The site considered here, on a PqqD family protein from Puniceicoccales, poses a problem of mixed chemistry. Leucine, valine and phenylalanine side chains lie close to acidic and amide groups, so a binder has to cover nonpolar surface without leaving the neighboring polar groups short of partners. The starting design is a 94-residue helical minibinder that faces the site mainly with helices 3 and 4 and the loop between them.

Target sequence, possibly one domain of the protein: MDQKQNTAIITLAGKKAELCFDRHARYRYGQMGGNLNALLTIPGQDYFQTIILIWAALDEQGRKTYPSADMLVDELTEQDERYEAVLQAAVNAGWFGKQSKKENS

Starting binder sequence: SFSPEEIKQLEEIGEIILSKVLKIESEEEIERVIREVEELLEKEKPPEQGKRYARMFLAFALIIVSLNLEGLISDEDFEKAMANAFNRFLRFIN

In silico complex, binder last:
Amino acid sequence: MDQKQNTAIITLAGKKAELCFDRHARYRYGQMGGNLNALLTIPGQDYFQTIILIWAALDEQGRKTYPSADMLVDELTEQDERYEAVLQAAVNAGWFGKQSKKENS
Amino acid sequence: SFSPEEIKQLEEIGEIILSKVLKIESEEEIERVIREVEELLEKEKPPEQGKRYARMFLAFALIIVSLNLEGLISDEDFEKAMANAFNRFLRFIN
């Protein structure tokens, strides 16, 4: 997999932002209360969990522009067609992977 | 906003998509289902925004399918997630 599979491009306030789902993004997601199972299984959580997911994957400049995930609420809607690509990028990065004795087998 | 007739049409389309994704047993079937859904949309010719919602539902559903096929979510969570995905689609079309 190249770097593009664990990245996604979205538009925020008319500017493109490249999201990267690396280990630091995963840490930020957890810090903000991110829960991928809730994203999938709990009605209405897909919107809130996706906003946290986007924020966590912003680069440093993006996080300076949006210091918290709630600042993205006004920029994004639950009907945004880009959300599935963002989720797919997190999946490609292994964020649903189980922890196992041998590298999450 | 959709008319009552358009909502009924989109509900039927969503039910067909749901039936197709629930029958997927391998990753090889995913491309076929994508093609079948595009053919369904071409045949039924719903409003363009309805097509967008249907494609969003399909994309979300296929992520759920892939996670289940790889063993990353349980069958119980798969059922919950798929029901959630379909209900999300229903909210978008009213």

Nothing was tested in an assay, and all structures and effects on binding are model predictions. At each step a script mutates the incumbent, the best design so far, and the variant is compared with it. Mutations are always in the binder, and target residues are identified as such.

## Step 1

Y53L, S66A and E70R, all in helix 3, together rank better than the start and are carried forward. L53 still packs against target Q79 but cannot form the tyrosine's hydrogen bond. Binder Q49 and R52 now bond to that glutamine, R52 through its backbone. R70 reaches target Q99, whereas E70 had no stable partner, and position 66 remains without one. Binder L72 gains target K98, while binder R91 loses its salt bridge to target D46. The gain cannot be assigned to any one mutation.

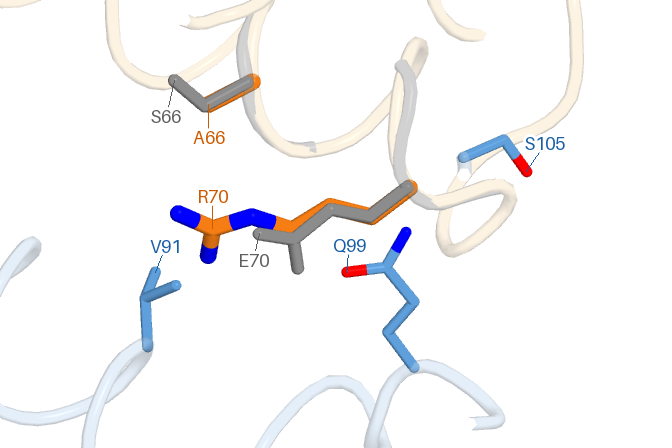
E70R and S66A near target V91, Q99 and S105, with old side chains in gray, new ones in orange and target residues in blue. These views use one predicted model apiece and draw its polar contacts as dashes; only those that persist from model to model count as bonds in the text.

## Step 2

With L69Q in helix 3 and F92L in helix 4, the variant scores far below the incumbent. F92 lies against target E78 and Q79, but the smaller leucine reaches only E78, and binder R52 loses its bond to the Q79 backbone. Reduced coverage of this target loop is a plausible cause. Position 69 has no persistent target contact in either form, though glutamine could disturb the binder's own packing.

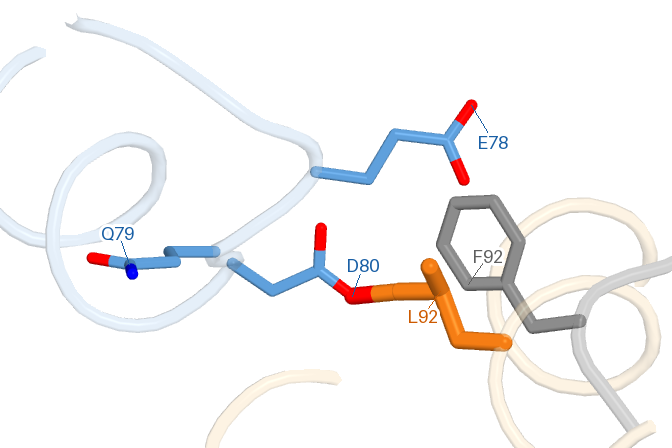
F92L beside target E78, Q79 and D80.

## Step 3

R70F in helix 3 and I73M in the following loop rank far lower. F70 keeps the contact with target Q99, and M73 settles against target L40, which I73 only grazed. Meanwhile binder I63 loses target E84 and binder L72 loses target K98. The added nonpolar contact may come at the expense of the surrounding fit.

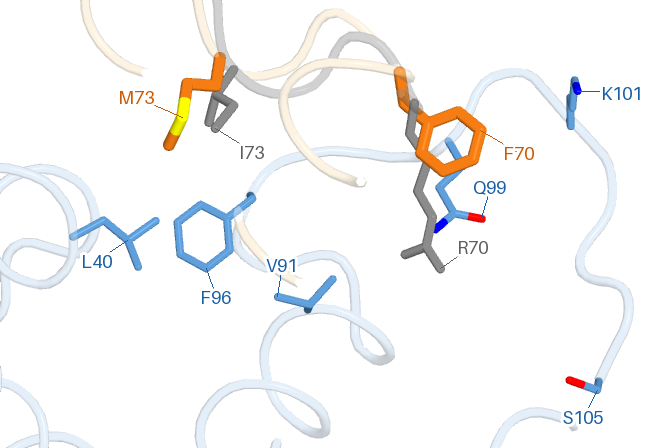
R70F and I73M near target L40, V91, F96 and Q99.

## Step 4

L53H in helix 3, paired with D77Q in helix 4, ranks far worse. H53 makes only marginal contact with target Q79, and binder Q49 no longer bonds to it. Q77 preserves the aspartate's hydrogen bond to target N37 but not its packing on target T41. Contacts of binder F60 with target L39 and binder L72 with target K98 also disappear, suggesting a widely loosened interface.

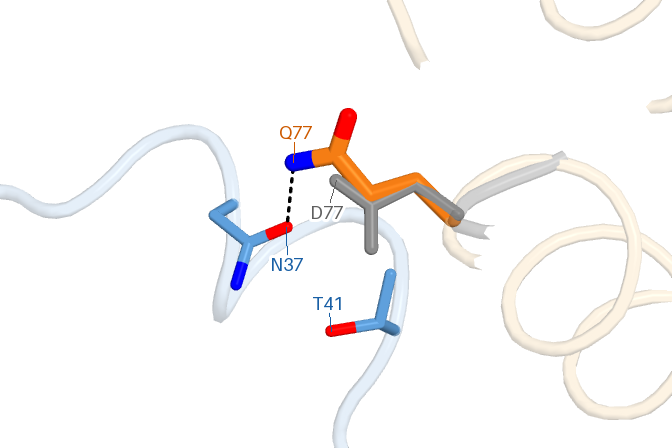
D77Q with target N37 and T41.

## Step 5

M56T in helix 3, with A81M and N84Y in helix 4, scores far below the incumbent. The model cannot place this variant reliably, so only the former contacts can be read. M56 spans target Q79, D80 and E81, A81 rests on target L40, and N84 bonds to the L40 backbone. Enlarging two residues so close to the target may crowd the interface.

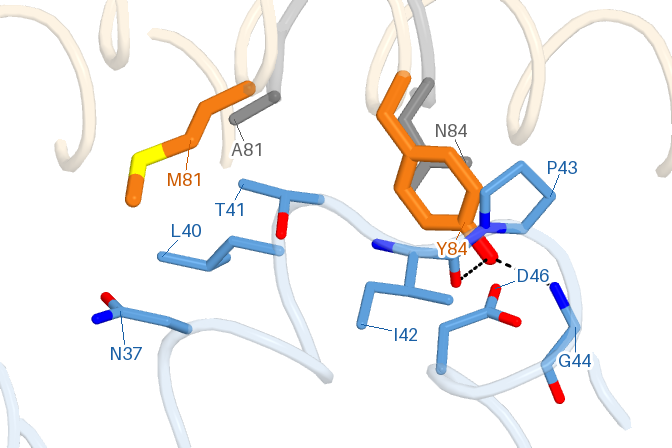
N84Y and A81M near target L40, T41 and I42.

## Step 6

The combination of L67F in helix 3 and L72F in the loop ranks far lower. In the incumbent, L67 packs against target V91 and F96, and L72 against target F96, G97 and K98. With both replaced, no dependable binding mode is predicted. Two rigid rings may be too bulky around F96, even though the chemistry stays nonpolar.

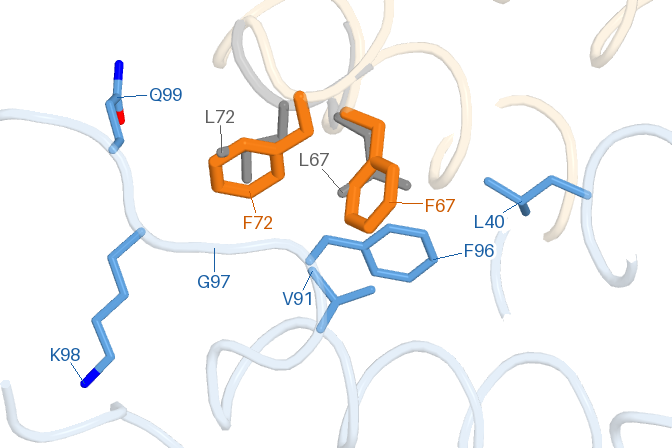
L67F and L72F near target V91, F96 and G97, with the variant overlaid on the earlier design's pose.

## Step 7

Three helix 3 mutations, R52Y, I64A and L69F, give a design that ranks far worse. Its placement on the target is uncertain. The changes remove the arginine that bonds to the target Q79 backbone, shorten an isoleucine at the edge of target L40, and enlarge a leucine with no stable target partner. Lost hydrogen bonding and altered internal packing are both possible causes.

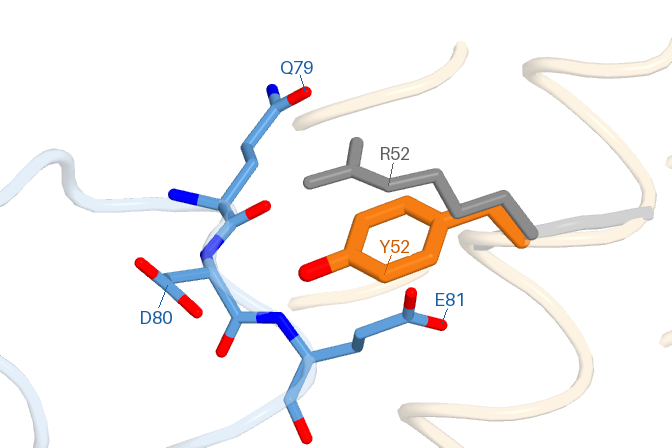
R52Y near target Q79, D80 and E81, with the variant superposed on the earlier design's pose.

## Step 8

When M56A in helix 3 accompanies D77E in helix 4, the variant scores far below the incumbent. Alanine gives up the methionine's packing across target Q79 to E81 and merely brushes target E84. E77 retains the bond to target N37 but loses target T41, as Q77 did, which suggests that the shorter aspartate fits better. Binder R52 also loses the target Q79 backbone, although binder R88 gains packing against target D46.

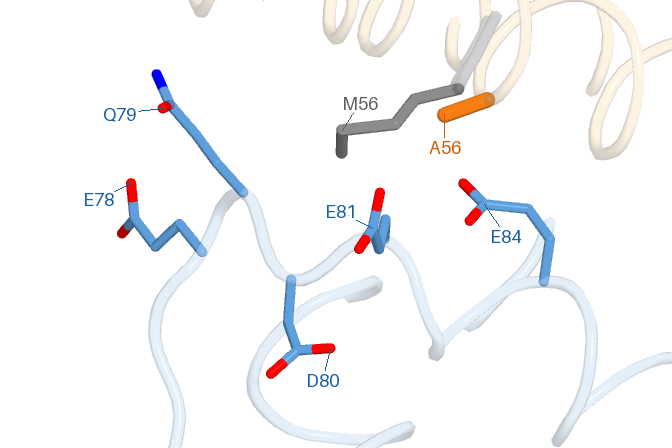
M56A near target Q79, D80, E81 and E84.

## Step 9

R70F in helix 3, L72N in the loop and M82I in helix 4 rank far lower. F70 extends from target Q99 to S100 and K101. N72 adds hydrogen bonds to target Q99 and the backbone of target F96 and K98, while position 82 has no stable target contact before or after. These contacts do not explain the drop. R70F also occurs in step 3, but is isolated in neither case.

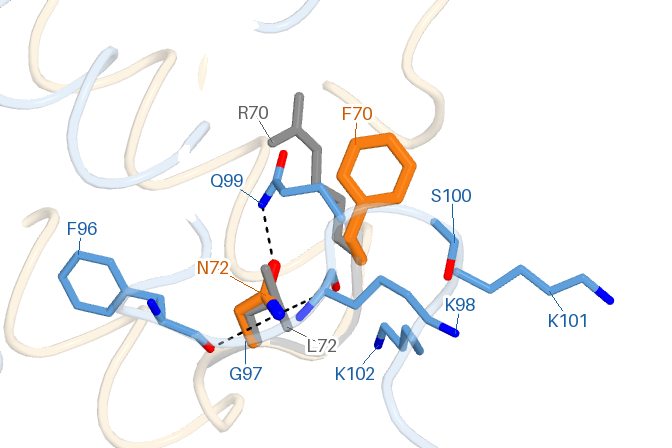
L72N and R70F along target residues F96 to K102.

## Step 10

K45G, in the loop before helix 3, and F60R, within that helix, score above the incumbent and are both retained. F60 packs against target L39, L40, E84 and L87. Arginine gives up the three leucines but keeps E84 and forms a salt bridge with it. Binder I73 now packs against target F96, while binder R52 loses its bond to the target Q79 backbone. Pairing the acid plausibly outweighs the lost nonpolar contact, though G45, which has no lasting target contact, could contribute through loop geometry.

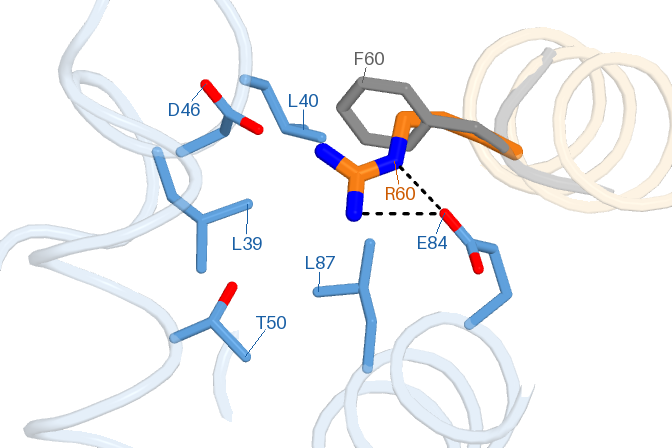
F60R among target L39, L40, E84 and L87.

## Step 11

M56A and I63R, both in helix 3, rank far worse than the new incumbent. R63 keeps the isoleucine's packing on target E84, L87 and Q88, and adds a salt bridge to E84 and hydrogen bonds to its backbone and to Q88. A56 again loses target Q79 and E81. That loss may dominate, or a further positive charge may be unfavorable where binder R60 and R88 already pair with E84.

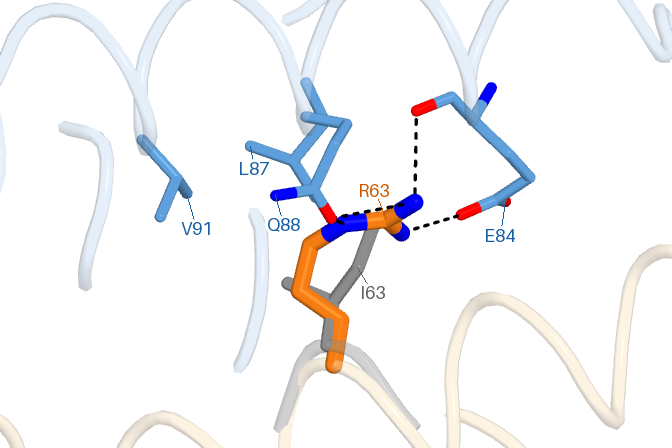
I63R beside target E84, L87 and Q88.

## Step 12

The helix 3 set M56V, I63L and R70M ranks lower. V56 maintains contact with target Q79 and E81, and M70 with target Q99. L63 still meets target L87 and Q88 but no longer target E84. That loss hints that isoleucine's branching suits the site, although removal of the charge at position 70 may also matter.

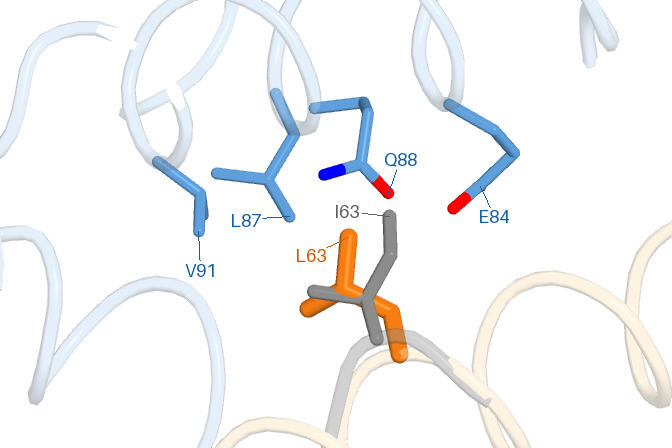
I63L with target E84, L87, Q88 and V91.

## Step 13

With R60I and L67T in helix 3, the design scores far below the incumbent. No trustworthy pose emerges. Isoleucine cannot reproduce the arginine's salt bridge to target E84, and threonine offers target V91 and F96 a shorter, more polar partner than leucine. Either change could be responsible.

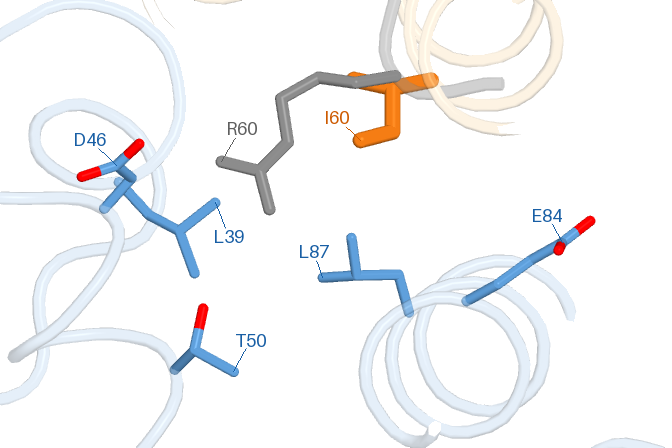
R60I near target L39, E84 and L87.

## Step 14

M56S and A66S in helix 3, with L72Q in the loop, rank about level with the incumbent, which stays in place. S56 trades packing on target Q79 and E81 for a hydrogen bond to target E84. Q72 loses target G97 but keeps target F96 and bonds to its backbone, while position 66 still lacks a stable partner. The mutations may each be near neutral, or their effects may cancel.

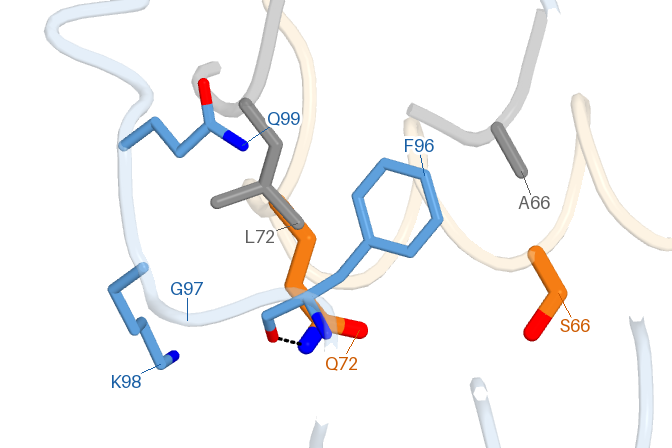
L72Q and A66S near target F96, G97, K98 and Q99.

## Step 15

I73V in the loop, together with N84R and R88L in helix 4, ranks far worse. The variant has no well-defined position on the target. In the incumbent, I73 touches target F96, N84 bonds to the target L40 backbone, and R88 forms salt bridges with target D46 and E84. Leucine can pair with neither acid, a likely cost, and arginine may be too long to replace the asparagine.

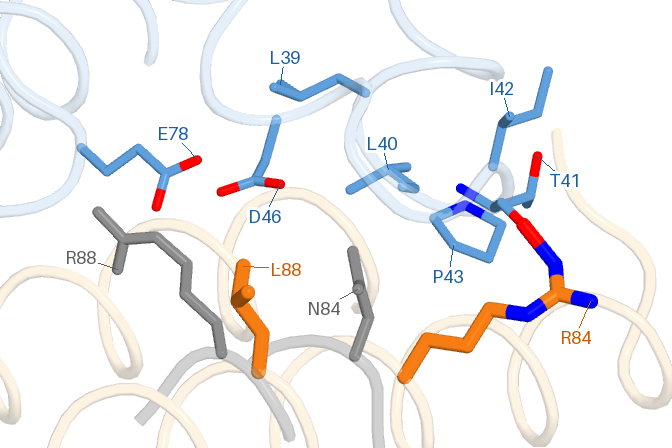
N84R and R88L near target L40, T41 and D46.

## Step 16

Combining L67M in helix 3 with K80E in helix 4 yields a variant that ranks far lower. M67 keeps target V91 and F96 and adds target L40, E80 still lies against target T41, and binder R52 gains a salt bridge to target E81. However, binder I73 loses target F96 and binder D77 loses T41. Reversing a charge near D77, facing an acid-rich site, may be unfavorable, but the methionine's part cannot be separated.

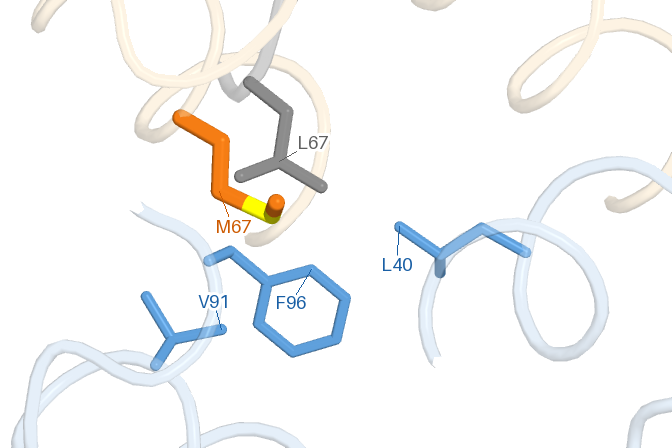
L67M among target L40, V91 and F96.

## Step 17

R60S and L67M in helix 3, plus R91H in helix 4, score far below the incumbent. The predicted arrangement is too uncertain to interpret. Serine removes the salt bridge from position 60 to target E84, methionine replaces the leucine against target V91 and F96, and histidine replaces an arginine in slight contact with target D46. Losing positive charge near these acids is one plausible explanation.

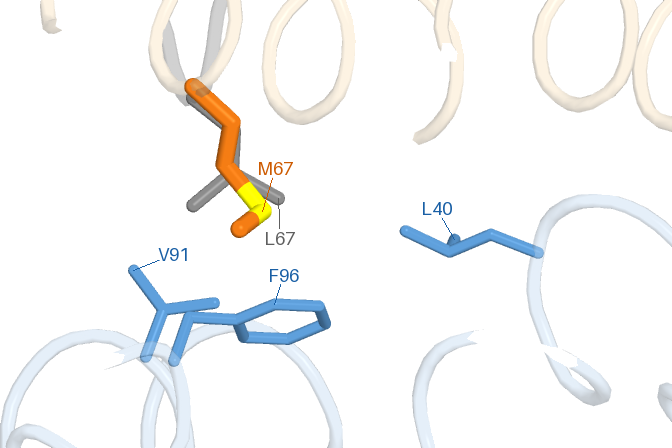
L67M near target L40, V91 and F96, with the variant placed on the earlier design's pose.

## Step 18

M56S in helix 3 and F78Y in helix 4 rank higher, and the variant becomes the incumbent. In place of methionine's packing on target Q79 and E81, serine hydrogen-bonds to both target Q79 and E84, whereas in step 14 it reached only E84. A small hydroxyl group appears to suit this polar pocket, offering bonds that alanine cannot. Position 78 has no stable target contact in either form, but an indirect contribution from tyrosine remains possible.

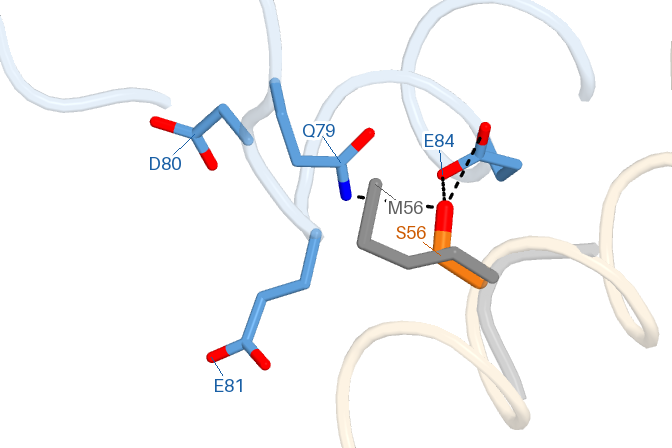
M56S with target Q79, D80, E81 and E84.

## Step 19

I63N in helix 3 and A81R in helix 4 rank far worse. The model finds no convincing placement for the variant. Asparagine puts a polar amide where isoleucine packs against target E84, L87 and Q88, and arginine puts a long, charged chain where alanine meets target L40. Both plausibly conflict with the nonpolar part of the site.

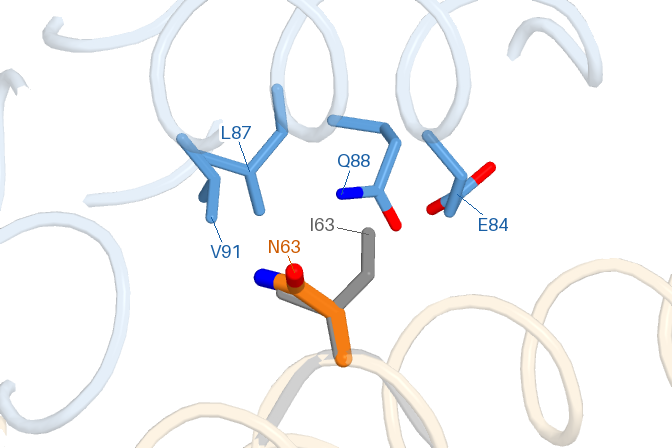
I63N near target E84, L87 and Q88, with the variant overlaid on the earlier design's pose.

## The final design and the needs of the target

The best design is that of step 18, which carries K45G, Y53L, M56S, F60R, S66A, E70R and F78Y. It ranks far better than the start, and its interface is predicted with confidence.

Final binder sequence: SFSPEEIKQLEEIGEIILSKVLKIESEEEIERVIREVEELLEKEGPPEQGKRLARSFLARALIIVALNLRGLISDEDYEKAMANAFNRFLRFIN

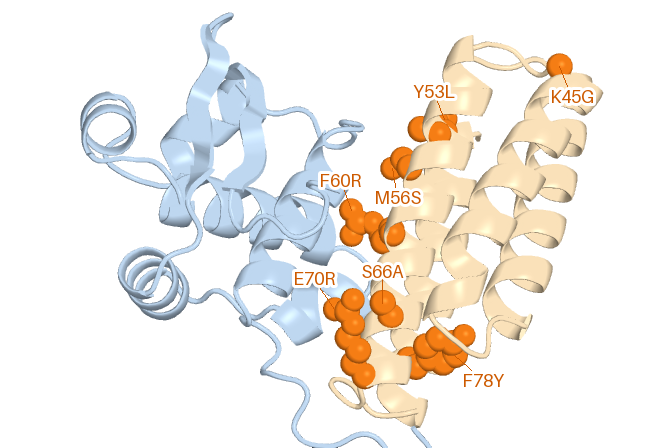
The final complex, with the target in pale blue, the binder in pale orange and side chains that differ from the start as orange spheres.

The predictions favor complementary polar groups at the acidic part of the site. Binder S56 bonds to target Q79 and E84, R60 pairs with E84, R88 with target D46 and E84, and R91 with D46 and target E78. Binder L53 and F92 cover Q79, and the small A59 fits against E84.

At the nonpolar part, they favor aliphatic side chains of modest size: binder I63 against target L87 and Q88, L67 against target V91 and F96, and I64 and A81 against target L40. Loop residues L72 and I73 cover target G97 and F96, though position 72 tolerates glutamine in one combination. Short polar residues suit the adjoining edge, where binder D77 bonds to target N37 and N84 to the L40 backbone, with K80 lying against target T41.

Because every step combines mutations, the cautions for individual positions are inferences. The predictions disfavor removing the arginines that face the acids, placing alanine at 56, making 63 polar, replacing leucine at 67, lengthening 77, 81 or 84, and introducing phenylalanine at 70. They also give no support to adding contacts for their own sake, since variants with extra hydrogen bonds or salt bridges can still rank far lower.